The surface that the binder covers is a mostly helical patch, with leucine, valine and phenylalanine side chains bordered by histidine, arginine and stretches of loop. It belongs to an RNA polymerase sigma-70 factor from Chitinophaga, and its partner is a 63-residue minibinder. All structures here are predicted, and every binding outcome is computed from them rather than measured.

Target sequence: MDHTDVELLSFWKKGDQAAFDALYQRYAVMLLKKAYEKTGDKETAREFVQEVFLELLERKDRLDIHTSFKAYIFTALRNRVLNFLHRQAIHQKYELFQESRPAASGNDVESYLSHKELVLQLSEAVQQLPEKCRQVFLLSRNGELSNKEIAERSGISVNTVEQHMRKALRLLRNGLHRVSIFFIF

Starting binder sequence: SPLKLSWEKFERNYRKVERLLGEGRIDEETARRMTLLLIRAWVFGDEEAYREFKRLLEAVENS

Co-folded model of the target and the binder:
């Protein structure tokens, strides 16, 4: 499949069921592995992966993904895993990505990403930005370039740089806000 | 004008958070809060978030 996640989502919203199938094929095994690693139960892992994709189907017309599709579906999976573990009274903070084990806290299992998971989510969110938005954002933050300097290096107008920056910050803000709903601020 | 915290400075400060956590001087909830402040500072140039991060860091290092 040569299409990006953004392209596949657009095709799917316009009625292309093969695009949804392509997203499923791209991510289902990866999600299943992560769910199984955290739950230890194949049947439960399959159910959670099915539920993630069923939620996408249900929300199709209302779905407004401003961050990476990958981050969106892994967050949805993580929430189901944490709810399962909480109901099982398994007690503890829980990491989906096989990082160091977090300190125990029963009250906060549903709500928390660890500090390491936040950095991973930030890194993944930046990587999933549209290419032009990502280039502009990183030149601004890491290169410490002005909008005029970015425009010259990128071969685009200053107004276009500003549009890319606004889009990048909007996409990152929405992603961080959605993740932060699961954290105490 | 927004804060320009470079990625290098972000990483240096994040390593301090990890060190303090590993030494038991902060708990995971505090490490998480400090990391969120750094992320806001780097992504959005949030000067208030960076000042709060530095305040927390100073308080822990002086205790």
């Amino acid at each position: 499949m040569d299409h990006t996640d953004v392209e596949l989502l657009s095709f799917w919203k316009k009625g292309d069921q093969a695009a949804f199938d392509a997203l499923y094929q791209r991510y289902a095994v990866m999600l299943l592995k992560k769910a199984y690693e955290k739950t230890g139960d194949k049947e439960t892992a399959r159910e959670f992966v099915q539920e993630v994709f069923l939620e996408l189907l249900e929300r199709k017309d209302r779905l407004d993904i401003h961050t990476s599709f990958k981050a969106y579906i892994f967050t949805a999976l993580r929430n189901r895993v944490l709810n399962f573990l909480h109901r099982q009274a398994i007690h503890q903070k829980y990491e989906l990505f096989q990082e160091s084990r977090p300190a125990a806290s029963g009250n906060d299992v549903e709500s928390y990403l660890s500090h390491k998971e936040l950095v991973l989510q930030l890194s993944e969110a930046v990587q999933q930005l549209p290419e032009k938005c990502r280039q502009v954002f990183l030149l601004s933050r890491n290169g410490e370039l002005s909008n005029k300097e970015i425009a010259e290096r990128s071969g685009i107008s200053v107004n276009t740089v500003e549009q890319h920056m606004r889009k990048a910050l909007r996409l990152l803000r929405n992603g961080l806000h959605r993740v932060s709903i699961f954290f105490i601020f | 004008s927004p804060l320009k915290l470079s990625w290098e400075k972000f990483e240096r400060n994040y390593r301090k958070v990890e060190r303090l956590l590993g030494e038991g001087r902060i708990d995971e909830e505090t490490a998480r809060r400090m990391t969120l402040l750094l992320i806001r500072a780097w992504v959005f140039g949030d000067e208030e978030a960076y000042r709060e991060f530095k305040r927390l860091l100073e308080a822990v290092e002086n205790s």

Each variant is compared with the baseline, the best design up to that point. The first change is A31->T, in the binder's second helix, where alanine rests against target H115. It is predicted to be tolerated, with no gain, and is not kept. Threonine meets the same histidine, which suggests room for a slightly larger side chain.

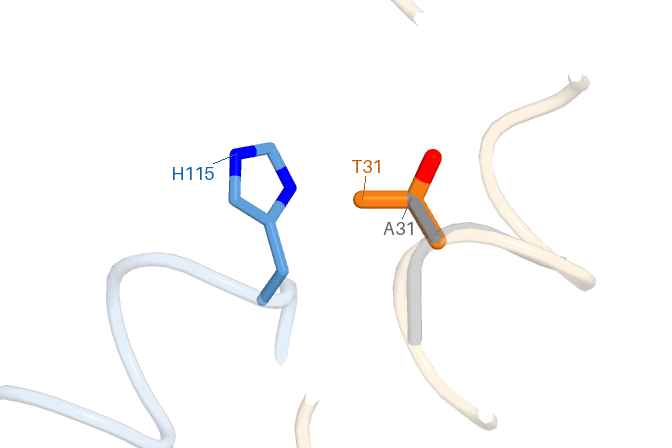
A31->T beside target H115, with the old side chain in gray, the new one in orange and the target in blue. Only one of the repeated predictions is pictured each time, with dashes for its possible hydrogen bonds; only those that persist from model to model count as bonds in the text.

In F10->K + R32->M + V43->F, the first-helix phenylalanine only grazes target L122. In the second helix, R32 hydrogen-bonds to the backbone of target L113, while V43 lies against target F137 and L172 and bonds through its backbone to target R141. Computed binding goes down sharply. No reliable pose emerges, so contacts cannot explain the loss, though crowding at position 43 and a missing arginine bond are both plausible.

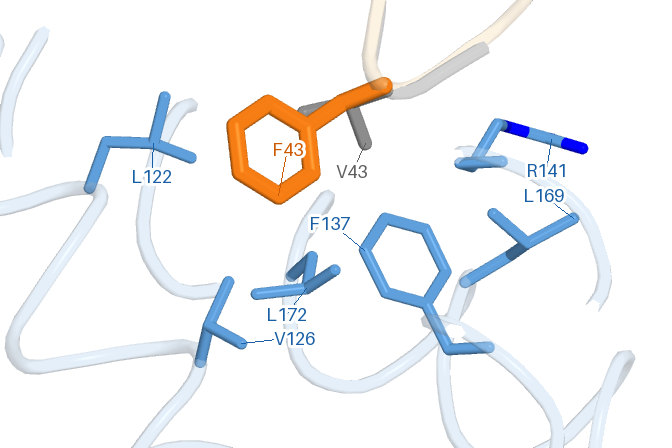
V43->F overlaid on the baseline pose, among target L122, F137, R141 and L172.

E29->D shortens a second-helix side chain that has no lasting contact with the target. Computed binding stays level, and the baseline stands. Aspartate finds no partner either, which probably explains the indifference.

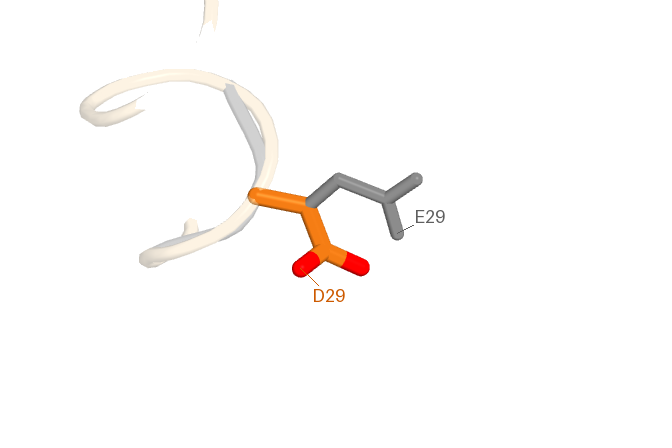
E29->D, with no target residue near enough to be drawn.

S6->G + R32->F + I39->L alters a loop serine that brushes target R141 and E144, the arginine bonded to target L113, and a second-helix isoleucine set against target L118, L122 and L176. The combination is expected to hurt. F32 lies against target L82, L113, S114 and L118 but cannot supply the hydrogen bond, and L39 no longer reaches target L176. Either loss could contribute.

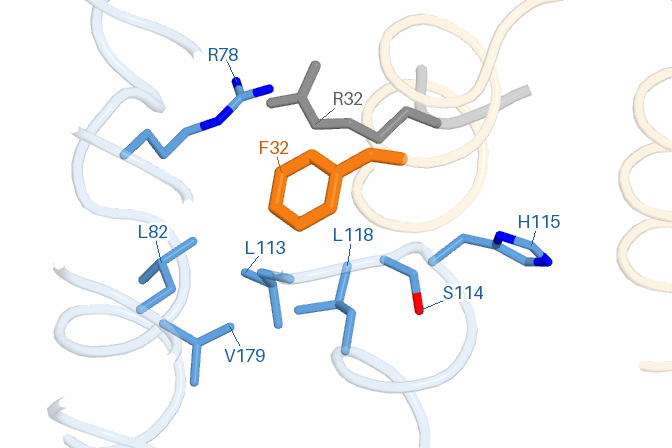
R32->F with target L82, L113, S114 and L118.

E18->L + R32->W + F44->Y replaces that arginine again, along with a first-helix glutamate skimming target H115 and K116 and a second-helix phenylalanine resting on target L169, R173 and L176. This variant is far less likely to bind, by the model. It cannot be placed on the target with confidence, so the cause remains unresolved.

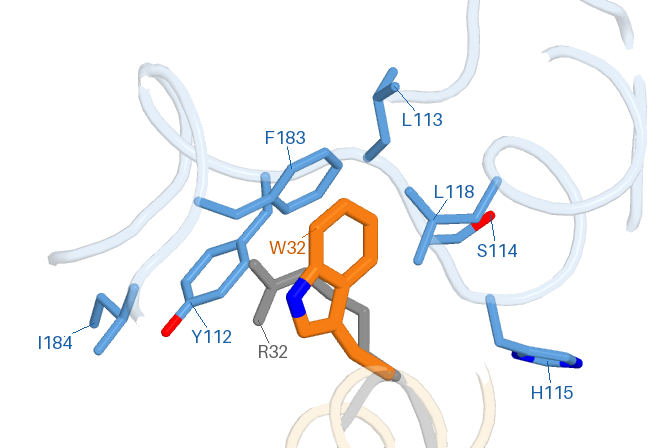
R32->W overlaid on the baseline pose, near target Y112, L113 and L118.

V43->T puts a hydroxyl in place of a methyl on the valine that touches target F137 and L172. The change is predicted to be neutral and is not adopted. Threonine keeps the contact with target L172 and the backbone bond to target R141, though not the packing against F137. Its valine-like shape may be enough.

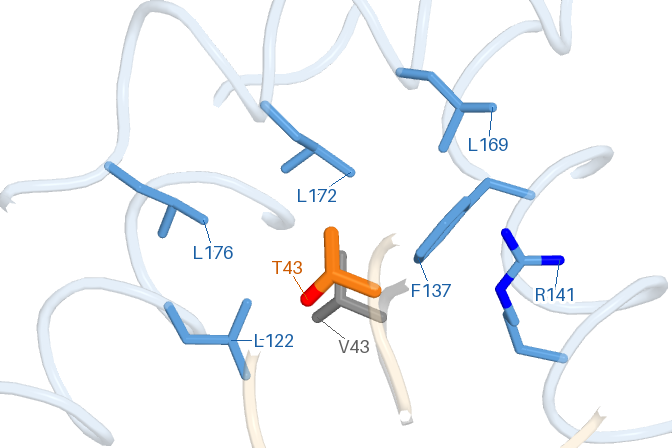
V43->T among target F137, R141 and L172.

V43->I instead adds a carbon at the same site between target F137 and L172. Computed binding goes down. Isoleucine retains valine's contacts and reaches target L122, but the binder shifts on the target. Together with the threonine and phenylalanine variants, this suggests that size matters more here than hydrophobicity.

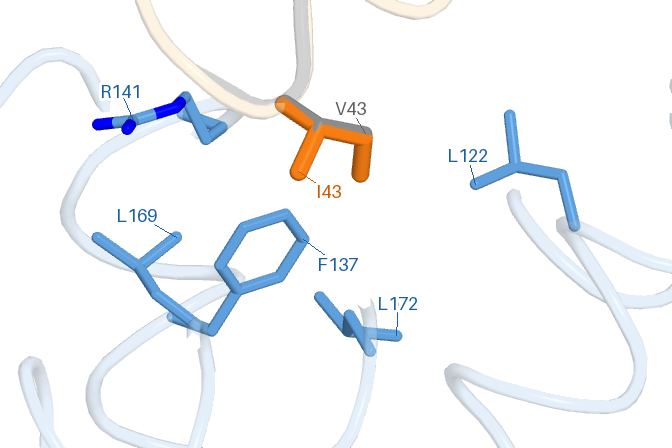
V43->I among target L122, F137, R141 and L172.

L36->E introduces a charge in the second helix, where leucine sits against target L118 and F185. It is predicted to be advantageous and enters the baseline. Glutamate still touches target L118, meets target F182 and F183, and hydrogen-bonds to target S180. Binder L37, I39 and R40 also gain contacts with target F182, F183 and the F185 backbone, respectively. A side chain with a nonpolar stem and a polar tip may help settle the target's terminal loop along the helix.

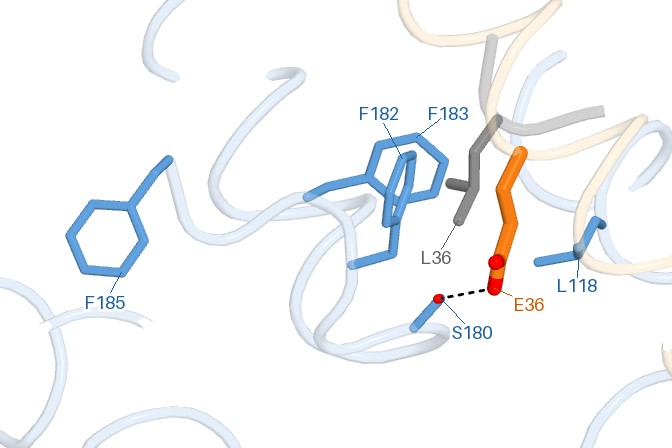
L36->E with target L118, S180, F182, F183 and F185.

L5->Y changes a residue in the binder's opening loop that has no consistent target partner. The variant is about as likely to bind as the baseline, by the model, and leucine stays. The tyrosine only brushes target R141, apparently too lightly to matter.

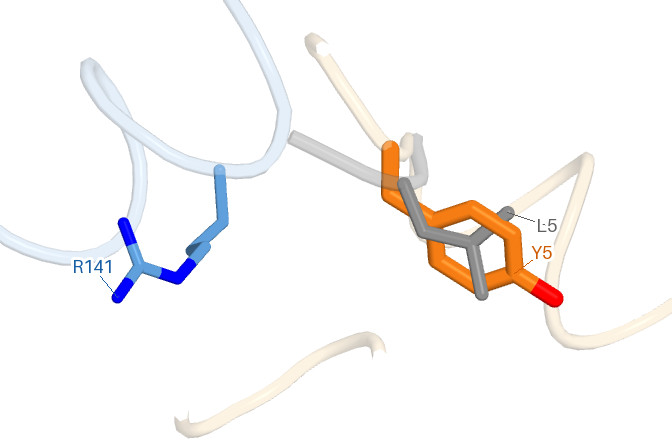
L5->Y near target R141.

E28->V replaces a second-helix glutamate that leans on target S114 and hydrogen-bonds to both the backbone and side chain of target H115. This is expected to hurt. Valine makes no stable contact, and although binder T35 gains target L118, binder E36, L37 and R40 lose contacts with the terminal loop. The glutamate's bonds probably help position the whole helix.

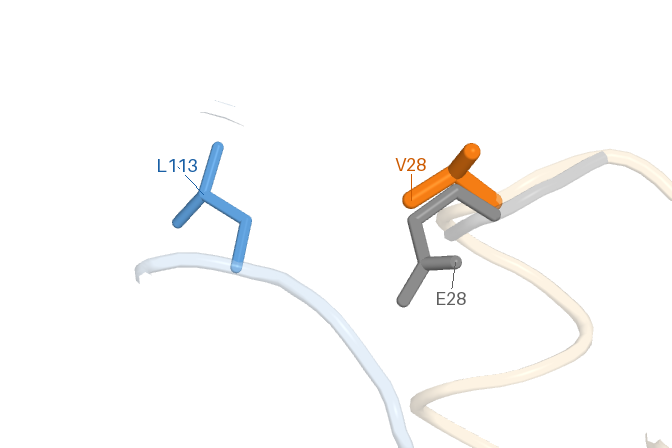
E28->V near target L113.

E18->R + E28->Q + F44->Y alters a salt bridge to target K116, the hydrogen bonds to target H115, and the ring lying on target L169 and R173. The set is predicted to be severely damaging. R18 now rests on target H115, Q28 hardly reaches it, and Y44 keeps only target R173. The binder moves, gaining some contacts elsewhere but losing others, including the bond from E36 to target S180. Removing both acids near target H115 and K116 may be costly, though no single change can be blamed.

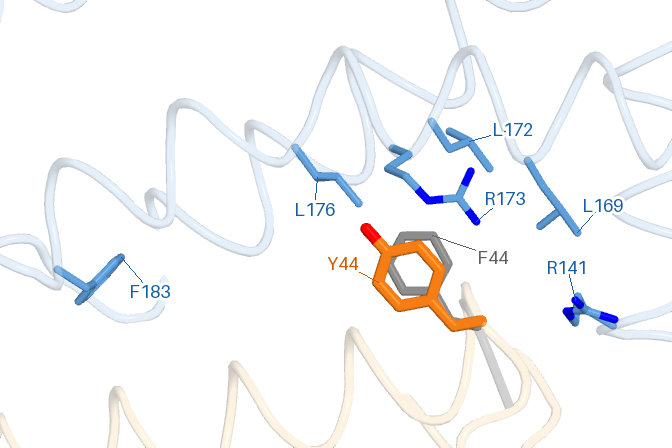
F44->Y among target L169, L172, R173 and L176.

L37->F exchanges a second-helix leucine that touches target F182. Computed binding goes up, and F37 joins E36 in the baseline. The ring meets the same F182, plausibly offering it a broader aromatic surface. Elsewhere, binder W42 gains target L138 and binder D46 forms a salt bridge with target R78, although binder R40 also comes near that positive charge.

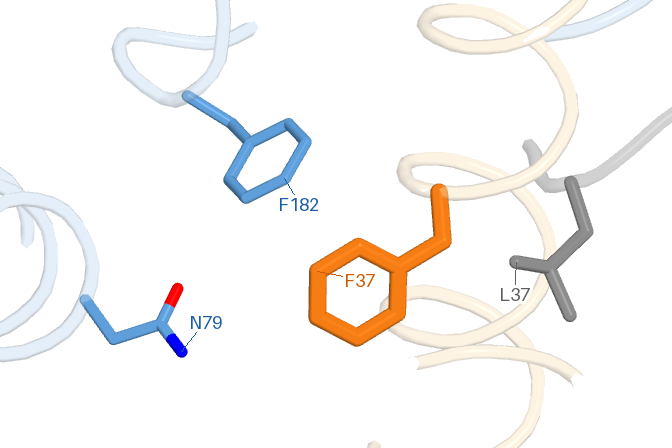
L37->F with target N79 and F182.

E28->N + E29->P + E48->K replaces three glutamates: the one bonded to target H115, its unengaged neighbor, and one in the third helix that skims target T67, Y72, T75 and R78. The variant is less likely to bind, by the model. None of the new residues holds a contact, and binder D46 loses its salt bridge, while R32 gains a bond to the backbone of target V179. Losing the H115 bonds is a likely cause, as with valine, and proline may also strain the helix.

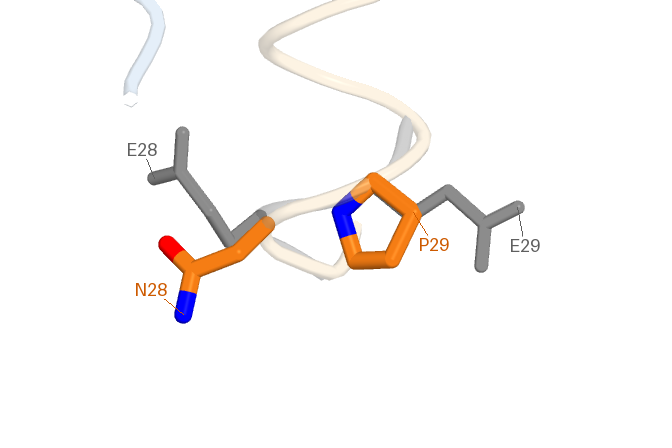
E28->N + E29->P, with no target residue near enough to be drawn.

E18->I + L21->F + D46->F changes two first-helix residues at the edge of target H115 and the loop aspartate paired with target R78. It is expected to hurt badly. There is no dependable pose from which to read a reason, although phenylalanine cannot preserve the salt bridge.

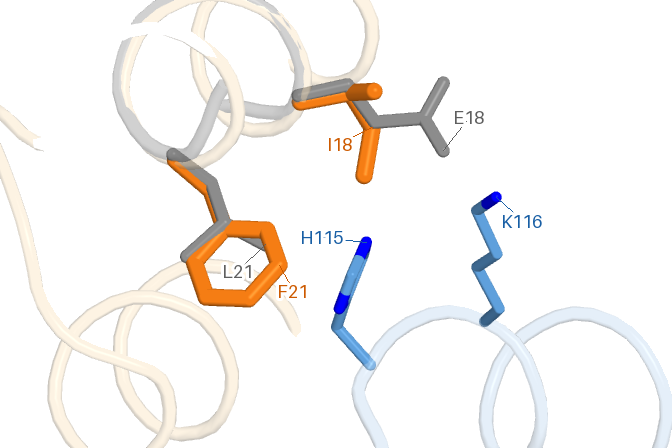
E18->I + L21->F overlaid on the baseline pose, beside target H115 and K116.

R32->G removes the side chain that bonds to the backbone of target L113 and lies along target L118. Computed binding goes down steeply. Glycine makes only glancing contact with target H115 and L118. This single change shows that the position matters, probably through arginine's reach and hydrogen bonding, though glycine may also loosen the helix.

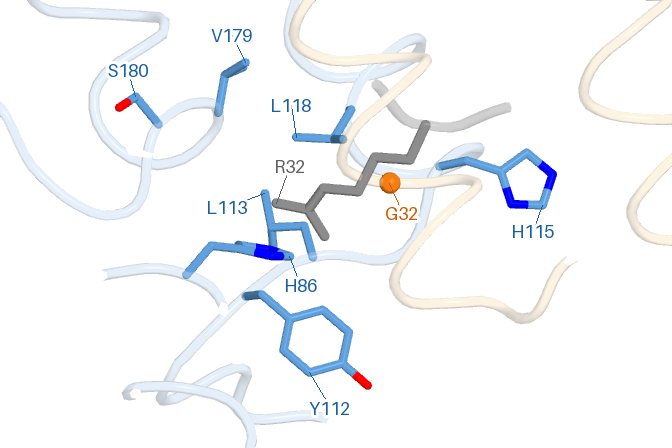
R32->G among target Y112, L113, H115, L118 and V179.

K4->R + L5->Y + W7->S reworks the opening loop, where lysine sits near the like charge of target R141, leucine grazes that arginine, and tryptophan lightly touches it and target N142. The combination is expected to help and becomes the baseline. Y5 now nestles against target S123, V126, Q127, R134 and L138, and the backbones of Y5 and S7 bond to target N142. R4 moves toward target S123 and Q127, binder P2 gains target L120, and R32 adds contacts with target L113 and V179. Because tyrosine alone makes no difference on the earlier baseline, its new neighbors may be what lets the loop seat the ring.

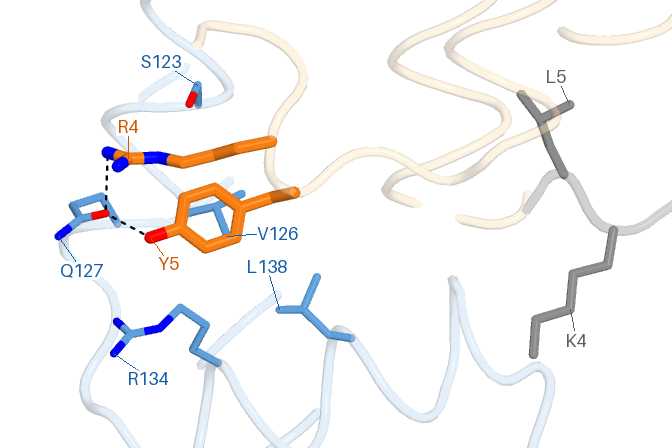
K4->R + L5->Y with target S123, V126, Q127, R134 and L138.

The best design overall carries K4->R + L5->Y + W7->S + L36->E + L37->F. By the model, it is far more likely to bind than the starting design, and its interface is predicted with confidence.

Final binder sequence: SPLRYSSEKFERNYRKVERLLGEGRIDEETARRMTEFLIRAWVFGDEEAYREFKRLLEAVENS

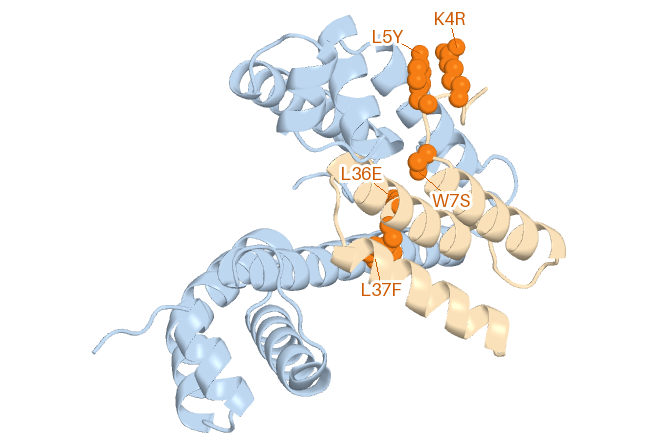
The final complex, with the target in pale blue, the binder in pale orange and side chains that differ from the start as orange spheres.

The predictions favor a binder whose second helix carries the interface. Its hydrophobic residues I39, W42, V43 and F44 cover the patch formed by target L118, L122, F137, L169 and L172, with position 43 best kept to the size of valine or threonine. Glutamate at 28 and arginine at 32 supply hydrogen bonds to target H115 and the L113 backbone, while glutamate at 36 and an aromatic ring at 37 engage the target loop around S180 and F182. Tyrosine at 5, in the company of R4 and S7, extends the interface toward target Q127 and L138. The predictions argue against giving up the hydrogen bonds at 28 or 32, even for added hydrophobic contact, and against enlarging residue 43. Replacing E18, F44 or D46 also calls for caution, although those changes appear only in combinations.